A tryptophan on a helix, with acidic residues and a lysine nearby, is the most distinctive residue of this site on HspQ, a heat shock protein from Gammaproteobacteria. The binder is an antibody Fv, numbered sequentially along each chain.

Target: MTDTIKARFGIGEIVQHNLFGYRGVIVDADAGFQGDEGWYNKNAPGNPSKSQPWYHLLVHGSVHHAYAAEINLVKDDTSDPVEHPELDYFFDTFIDGMYHRRRYSN

Starting design: VH: QVQLQESGAGLVKPSETLSLTCGVAGGSIKTAFHSWIRQPPGKGLEWIGEISVIRGAKYNPSLKSRVTISVDTSKSQFSLKLSSVTAADTAVYYCARTGIRQPGFPMDDYWGQGTLVTVSS VL: DIQMTQSPSILSASVGDRVTITCRASQSISNYLAWYQQKPGKAPTLVIYDASKLASGVPSRFSGTESGTEFTLTISSLQPDDFATYYCQQYYSPSYTFGQGTKLEIK

In silico complex, binder last:
Amino acid sequence: MTDTIKARFGIGEIVQHNLFGYRGVIVDADAGFQGDEGWYNKNAPGNPSKSQPWYHLLVHGSVHHAYAAEINLVKDDTSDPVEHPELDYFFDTFIDGMYHRRRYSN
Amino acid sequence: QVQLQESGAGLVKPSETLSLTCGVAGGSIKTAFHSWIRQPPGKGLEWIGEISVIRGAKYNPSLKSRVTISVDTSKSQFSLKLSSVTAADTAVYYCARTGIRQPGFPMDDYWGQGTLVTVSS
Amino acid sequence: DIQMTQSPSILSASVGDRVTITCRASQSISNYLAWYQQKPGKAPTLVIYDASKLASGVPSRFSGTESGTEFTLTISSLQPDDFATYYCQQYYSPSYTFGQGTKLEIK
């Protein structure tokens, strides 16, 4: 139980940041914080735990990425697509409010 | 505090490959974009490309056929290779870093001091 | 490629002057524009990001504005430390192009 960290969200899910209000789609997830102390002090107000999942996001309506702690994210209820210029690098389709990557034959 | 330092040969022969490395101290490779920019003597800045661990590299289209940018997370380094150089590639080469940031937060921007690379016989 | 056309190329001014440097994008770039200052022999340093926001440690005499595809850097009362070359850069779409630069010289 204490040796398992369960991520609430997966790659392709759309989320909203509960402090800053922006929407984004998850493109990667870390089991714990992978940044540095300088970044954390500047970009993580409220000092969310480093020992929870942290997510890489494509931020809707921008060119930006974001990196956010799980406690700061909620599921996006709108089912609306995300607008981002790098979306097609990560995903091929948008079905039922989620983004998917087409499986490659290797 | 994040610090960047360029290293590599300052003299390269025409037609050979220019190779530079940027060491990143005090910052995580994974939470930033890392770039190469060059400046020919007395001229303006030219963006060469950038890399992130998450998304890979993007390049200036005018250089794309000759340029490779790579990252080594275990050494906290990223590198530039520019093949088939000519005198037109003589420039000061800068490595730079922009941190991934929350929307609306300040841009976190760092540059190395730059290194002159001369292409000469 | 998005082309960034900077004007003027050279600007002569005196301490205390109000100066304005402009940069025009060849297409819409939203507010994804930075202004850099560069002194001889030194790396560029960030002055303005997101078109109008002051970078950390930059004096309040610097400001940035945008109107459509035109972006303006203003120094309200020029100081000796401000004589340098200034570049705009767009980061809306790769290639993240720079303007050709404006050299701000003492008159």
């Amino acid at each position: 139980m204490t040796d398992t960290i369960k991520a609430r969200f997966g790659i392709g899910e759309i989320v909203q940041h509960n402090l800053f209000g922006y929407r984004g789609v998850i493109v990667d997830a870390d089991a714990g914080f992978q940044g540095d102390e300088g970044w954390y002090n500047k970009n993580a107000p409220g000092n969310p735990s480093k020992s929870q999942p942290w997510y890489h996001l494509l931020v809707h309506g921008s060119v930006h990425h974001a990196y956010a702690a799980e406690i700061n994210l909620v599921k996006d209820d709108t089912s609306d697509p995300v607008e981002h210029p790098e979306l097609d690098y990560f995903f091929d389709t948008f079905i039922d409010g989620m983004y998917h990557r087409r499986r490659y034959s290797n | 505090q994040v610090q960047l330092q360029e290293s590599g040969a300052g003299l390269v022969k025409p037609s050979e490959t220019l190779s530079l490395t940027c060491g990143v101290a005090g910052g995580s490779i994974k939470t930033a974009f890392h770039s190469w920019i060059r400046q020919p003597p007395g001229k303006g800045l030219e963006w060469i490309g950038e890399i992130s661990v998450i998304r890979g590299a993007k390049y200036n289209p005018s250089l794309k056929s000759r340029v490779t940018i790579s990252v080594d997370t275990s050494k906290s380094q990223f590198s530039l290779k520019l093949s088939s150089v000519t005198a037109a590639d003589t420039a000061v080469y800068y490595c730079a870093r922009t941190g991934i940031r929350q929307p609306g937060f300040p841009m976190d921007d760092y540059w190395g001091q730059g290194t002159l690379v001369t292409v000469s016989s | 490629d998005i082309q960034m056309t900077q004007s003027p190329s050279i600007l002569s001014a005196s301490v205390g002057d109000r100066v304005t440097i402009t940069c025009r994008a060849s297409q819409s770039i939203s507010n994804y524009l930075a202004w850099y200052q560069q002194k001889p022999g030194k790396a560029p340093t960030l002055v303005i990001y997101d078109a109008s926001k002051l970078a950390s440690g930059v004096p309040s005499r610097f400001s940035g504005t945008e109107s459509g595809t035109e972006f303006t850097l203003t120094i309200s009362s020029l100081q000796p430390d401000d004589f340098a070359t200034y570049y705009c850069q767009q980061y809306y779409s790769p290639s993240y192009t720079f303007g050709q630069g404006t050299k701000l010289e003492i008159k």

All structures and outcomes here are computed rather than measured, with each effect judged by comparing predicted interfaces.

The heavy chain supplies most of the starting interface through its three binding loops. CDR-H1 lies along target Q34, G35 and D36, while CDR-H2 meets target D28, H56, E86, Y89 and F90. CDR-H3 reaches both the target helix carrying W39 and K42 and the target strand from H65 to Y67. Light-chain Y32 rests against target S62, V63 and H64.

The first variant makes the change heavy-chain K58→R in CDR-H2, where the lysine only grazes target E86. It is predicted to bind more tightly than the starting design and becomes the current lead. The arginine lies against E86 and forms a salt bridge with it. Both side chains are positive, so the gain probably comes from arginine's longer reach and broad guanidinium group.

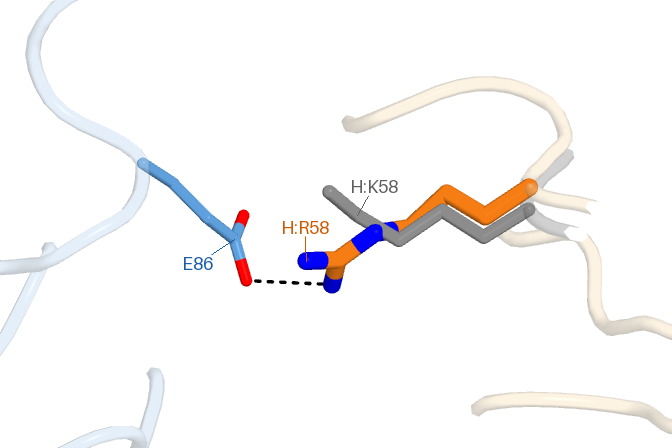
Heavy-chain K58→R beside target E86, with the old side chain gray, the new one orange and the target residue blue. Throughout, dashed lines are the polar contacts of just the one model drawn; some don't hold up in repeat predictions, and the text doesn't count them.

Heavy-chain D108→G removes a CDR-H3 aspartate that forms a salt bridge with target K42. The modelled interface deteriorates sharply, and the aspartate is kept. Glycine makes no lasting contact with the target. The missing charge pair is the likely cause, though a more flexible loop could add to the cost.

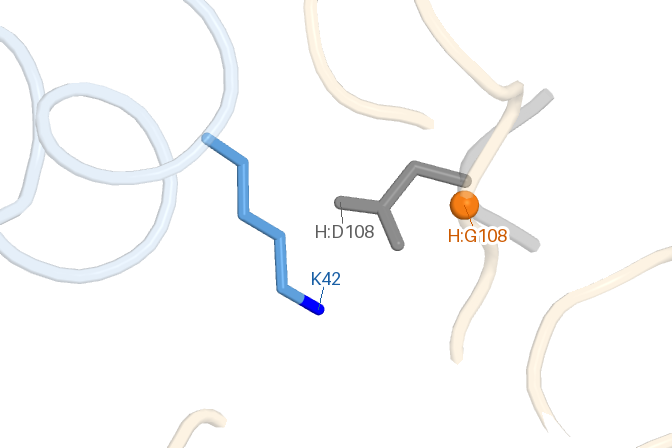
Heavy-chain D108→G beside target K42.

Heavy-chain Q102→E alters a CDR-H3 glutamine that hydrogen-bonds to target Y22 and to the backbone of target N43 and Y67, while resting against N43. The change is expected to reduce affinity and is dropped. Glutamate keeps the Y22 bond and touches target F20 and Y22, but both backbone bonds disappear. Elsewhere, heavy-chain R58 and F105 lose their packing with target E86 and P45, respectively. An amide can donate hydrogen bonds whereas a carboxylate only accepts them, which may explain why a similar shape is not enough.

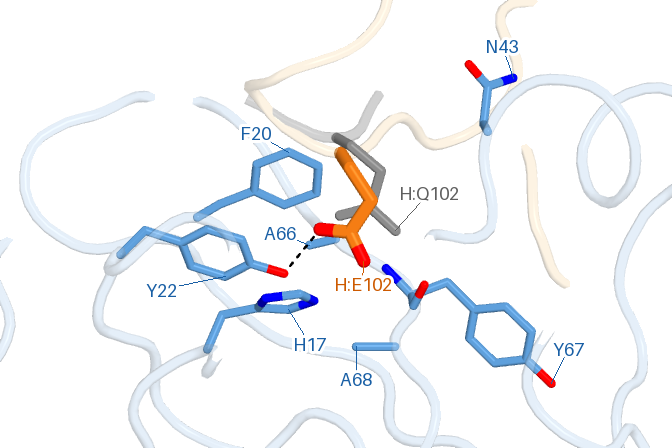
Heavy-chain Q102→E among target F20, Y22, N43 and Y67.

In CDR-H3, heavy-chain I100→L replaces an isoleucine that sits against target H65 and A66 and bonds through its backbone to target W39. Predicted binding is about the same, so the current lead stands. Leucine preserves the backbone hydrogen bond and leans on target Y67 instead. Heavy-chain R101 gains hydrogen bonds to target H64 and the backbone of H65, and light-chain Y32 gains contact with target S62. These rearrangements seem to trade one acceptable fit for another.

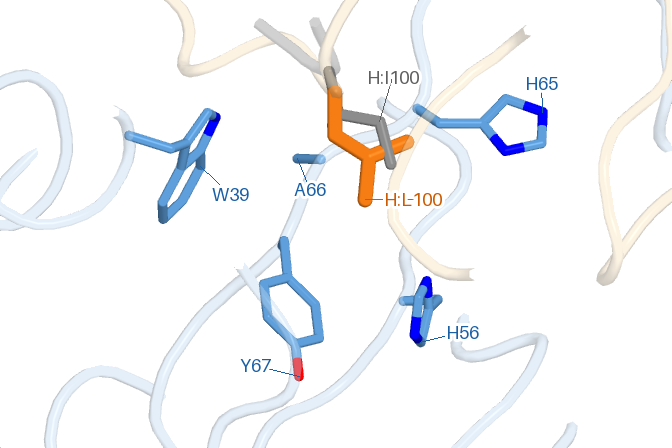
Heavy-chain I100→L with target W39, H65, A66 and Y67.

Heavy-chain F33→L takes away a CDR-H1 aromatic ring that lies against target H65. This variant is predicted to bind much more weakly and is set aside. Leucine finds no stable partner on the target, and a contact gained between light-chain Y32 and target S62 does not compensate. Hydrophobicity alone appears insufficient, perhaps because reaching the histidine takes a long, flat ring.

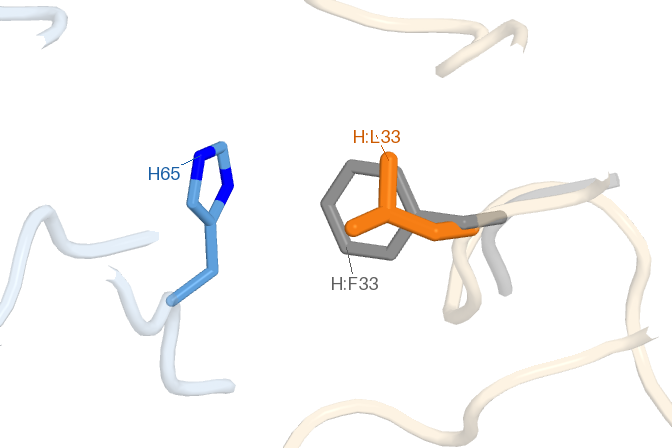
Heavy-chain F33→L beside target H65.

Also in CDR-H1, heavy-chain K30→R exchanges a lysine that forms salt bridges with target D28 and D30 and touches target H56. The modelled interface improves, and the current lead now carries arginine at heavy-chain positions 30 and 58. The new side chain keeps both salt bridges and shifts its packing to target D30 and Q34. Heavy-chain T31 also meets target W39, and heavy-chain Y110 gains a hydrogen bond to target K42. Guanidinium plausibly spans two carboxylates more comfortably than lysine's single amino group, although the contacts elsewhere may contribute.

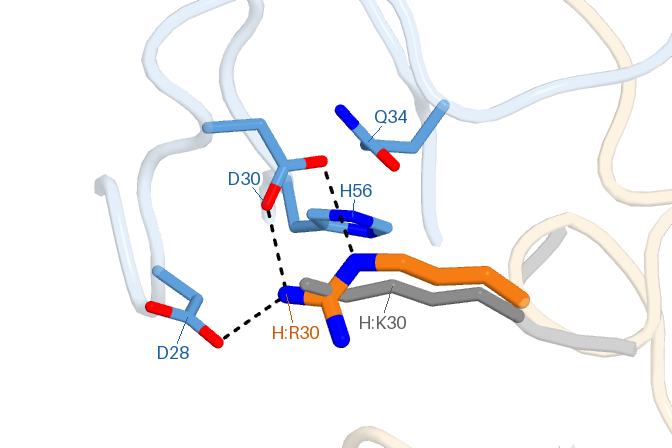
Heavy-chain K30→R with target D28, D30, Q34 and H56.

Heavy-chain I100→V trims one carbon from the isoleucine that contacts target H65 and A66. Expected affinity is essentially unchanged, and isoleucine stays. Valine retains that packing and the backbone bond to target W39, though heavy-chain T31 loses touch with W39. Together with the leucine result, this suggests some freedom in the shape of a modest aliphatic side chain here.

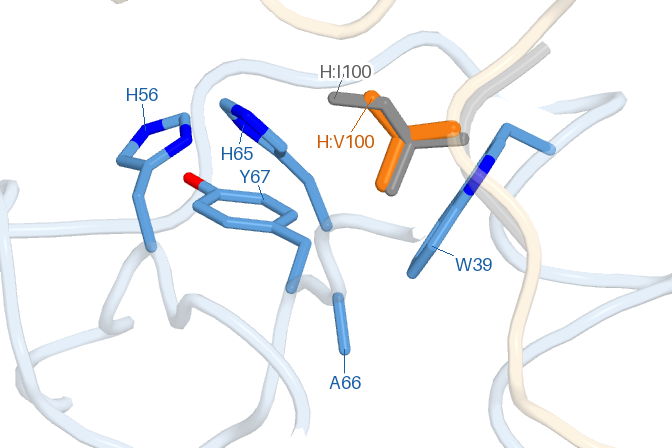
Heavy-chain I100→V with target W39, H65, A66 and Y67.

Heavy-chain R30→F puts an aromatic ring in place of the arginine that pairs with target D28 and D30 and lies along target Q34. The change is expected to reduce affinity greatly and is not kept. Phenylalanine merely brushes Q34, and light-chain Y32 loses its hydrogen bond to the backbone of target V63. Leaving two aspartates without their positive partner probably accounts for much of the loss.

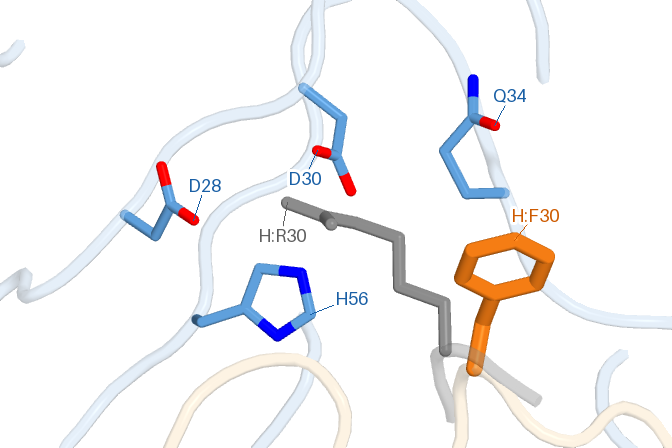
Heavy-chain R30→F with target D28, D30, Q34 and H56.

Heavy-chain Q102→V replaces the glutamine that, in the current lead, touches target F20 and N43 and hydrogen-bonds to target Y22 and the N43 and Y67 backbone. Binding is predicted to be far weaker, so glutamine remains. The variant cannot be placed reliably on the target, leaving its contacts unknown. A reasonable inference is that short, nonpolar valine gives up the reach and polar tip that even glutamate retains.

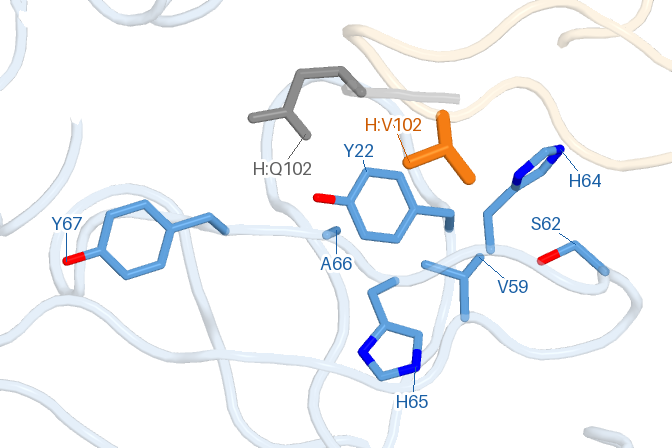
Heavy-chain Q102→V with target Y22, V59, H64 and Y67.

With heavy-chain R30→H, a polar ring takes over from the arginine that bridges target D28 and D30. The modelled interface deteriorates, and the current lead keeps its arginine. Histidine rests against target Q34 but forms neither salt bridge. It is shorter and mostly uncharged at neutral pH, so all four residues seen at this position fit a preference for a long, positive side chain.

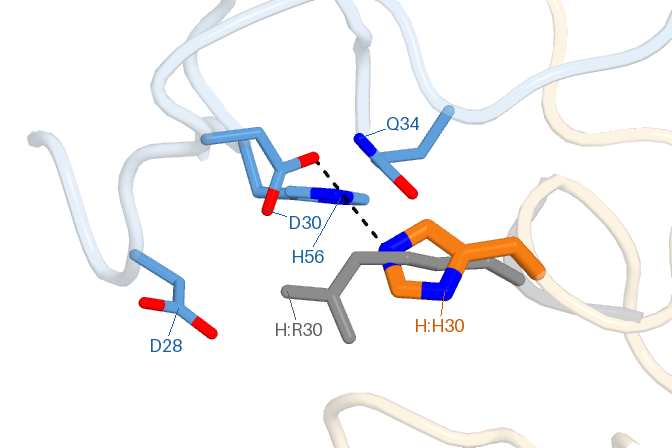
Heavy-chain R30→H with target D28, D30, Q34 and H56.

Heavy-chain I100→R brings a charged side chain to the spot where isoleucine meets target H65 and A66 and bonds through its backbone to target W39. This variant is predicted to bind much more weakly and is discarded. Its modelled placement is too uncertain for contacts to be read. Since leucine and valine are tolerated, arginine may be too long for the space or too costly to shield from water.

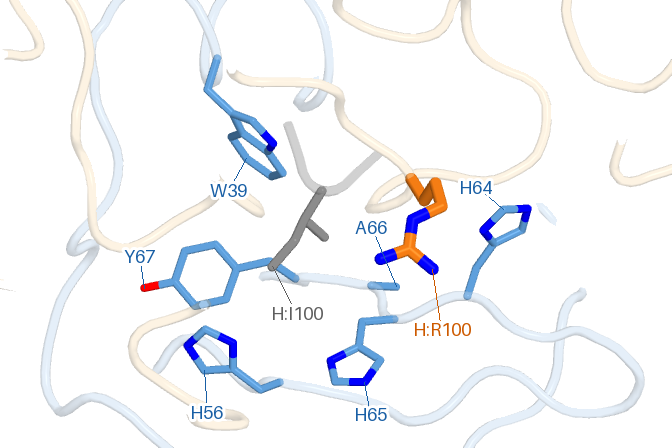
Heavy-chain I100→R, laid onto the earlier design's pose, with target W39, H65, A66 and Y67.

Heavy-chain G99→D adds a side chain at a CDR-H3 glycine that has no consistent contact with the target. The change is expected to enhance affinity and joins the two arginine changes in the current lead. The aspartate settles against target W39, probably using surface that glycine leaves uncovered. Nearby target K42 might favor a negative charge, but no salt bridge between the two is seen.

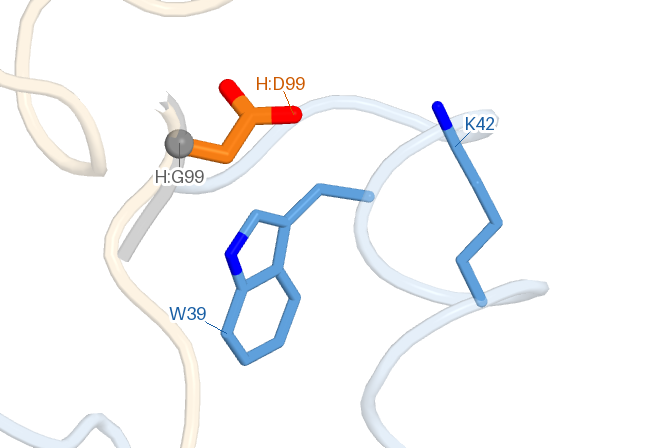
Heavy-chain G99→D with target W39 and K42.

At the base of CDR-H3, heavy-chain Y110→W enlarges a ring that hydrogen-bonds to target K42. The modelled interface holds about level, and tyrosine is retained. Tryptophan makes only glancing contact with the lysine. The hydrogen bond therefore seems to matter much less than the salt bridge from heavy-chain D108 to the same residue.

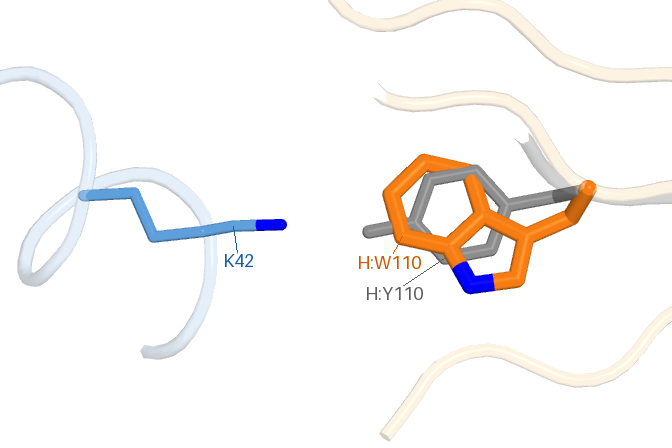
Heavy-chain Y110→W beside target K42.

Heavy-chain G27→Y adds a ring at a CDR-H1 glycine that scarcely reaches target D36. A large reduction in affinity is expected, so glycine stays. Tyrosine presses against D36 and heavy-chain Q102 gains a bond to the backbone of target Y67, while heavy-chain R30 loses its packing with target D30. These contacts do not explain so large a loss. The loop may depend on glycine's small size or unusual backbone freedom.

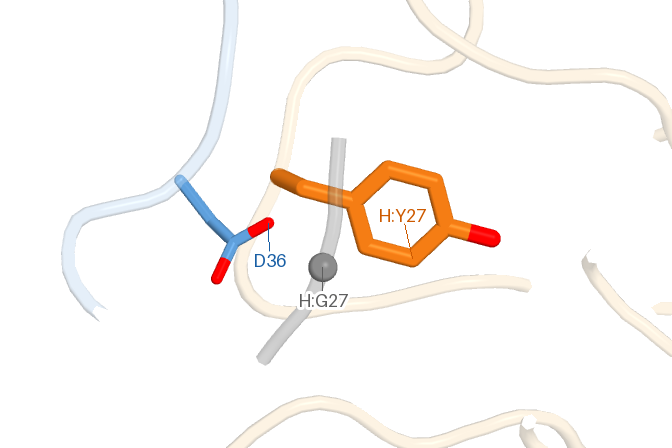
Heavy-chain G27→Y beside target D36.

Heavy-chain F105→G removes a CDR-H3 ring that covers target F20, N43 and P45. The variant is predicted to bind about as tightly as the current lead, which stays in place. Glycine has no persistent contact with the target, so the contacts alone do not account for the result. This patch may contribute little, or a more flexible loop may offset its loss.

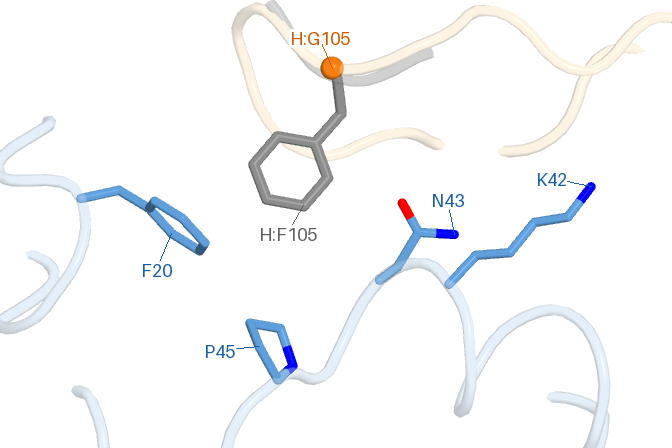
Heavy-chain F105→G with target F20, K42, N43 and P45.

The best design overall combines heavy-chain K30→R, K58→R and G99→D. It is predicted to bind far more tightly than the starting design, and its interface is modelled with confidence.

Final design: VH: QVQLQESGAGLVKPSETLSLTCGVAGGSIRTAFHSWIRQPPGKGLEWIGEISVIRGARYNPSLKSRVTISVDTSKSQFSLKLSSVTAADTAVYYCARTDIRQPGFPMDDYWGQGTLVTVSS VL: DIQMTQSPSILSASVGDRVTITCRASQSISNYLAWYQQKPGKAPTLVIYDASKLASGVPSRFSGTESGTEFTLTISSLQPDDFATYYCQQYYSPSYTFGQGTKLEIK

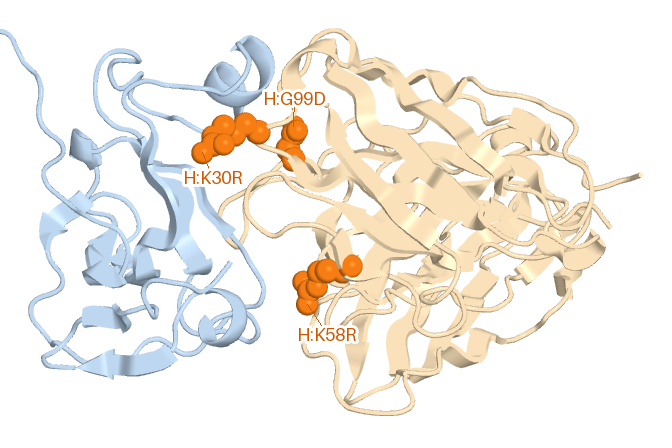
The whole final complex, with the target pale blue, the binder pale orange and the side chains that differ from the start as orange spheres.

Against this target, the predictions favor a binder that matches the site's charges with side chains long enough to reach them. Arginine suits heavy-chain position 30, facing target D28 and D30, and heavy-chain position 58, facing target E86, while heavy-chain D108 pairs with target K42. The predictions also favor an aromatic ring at heavy-chain 33 against target H65, aspartate at heavy-chain 99 against target W39, and isoleucine, leucine or valine at heavy-chain 100. Glutamine is preferred at heavy-chain 102, although its hydrogen bonds vary between models and the final one shows only packing with target F20 and Y22.

Heavy-chain positions 105 and 110 each tolerate the one replacement tried. Heavy-chain S28, T31, I54, R55, R97 and P103 and light-chain Y32 also contact the target, but their importance is untested. Within the heavy chain, the predictions argue against removing the charge at 30 or 108, replacing the ring at 33 with leucine, making 102 acidic or short and nonpolar, placing arginine at 100, or putting a bulky ring in place of glycine at 27.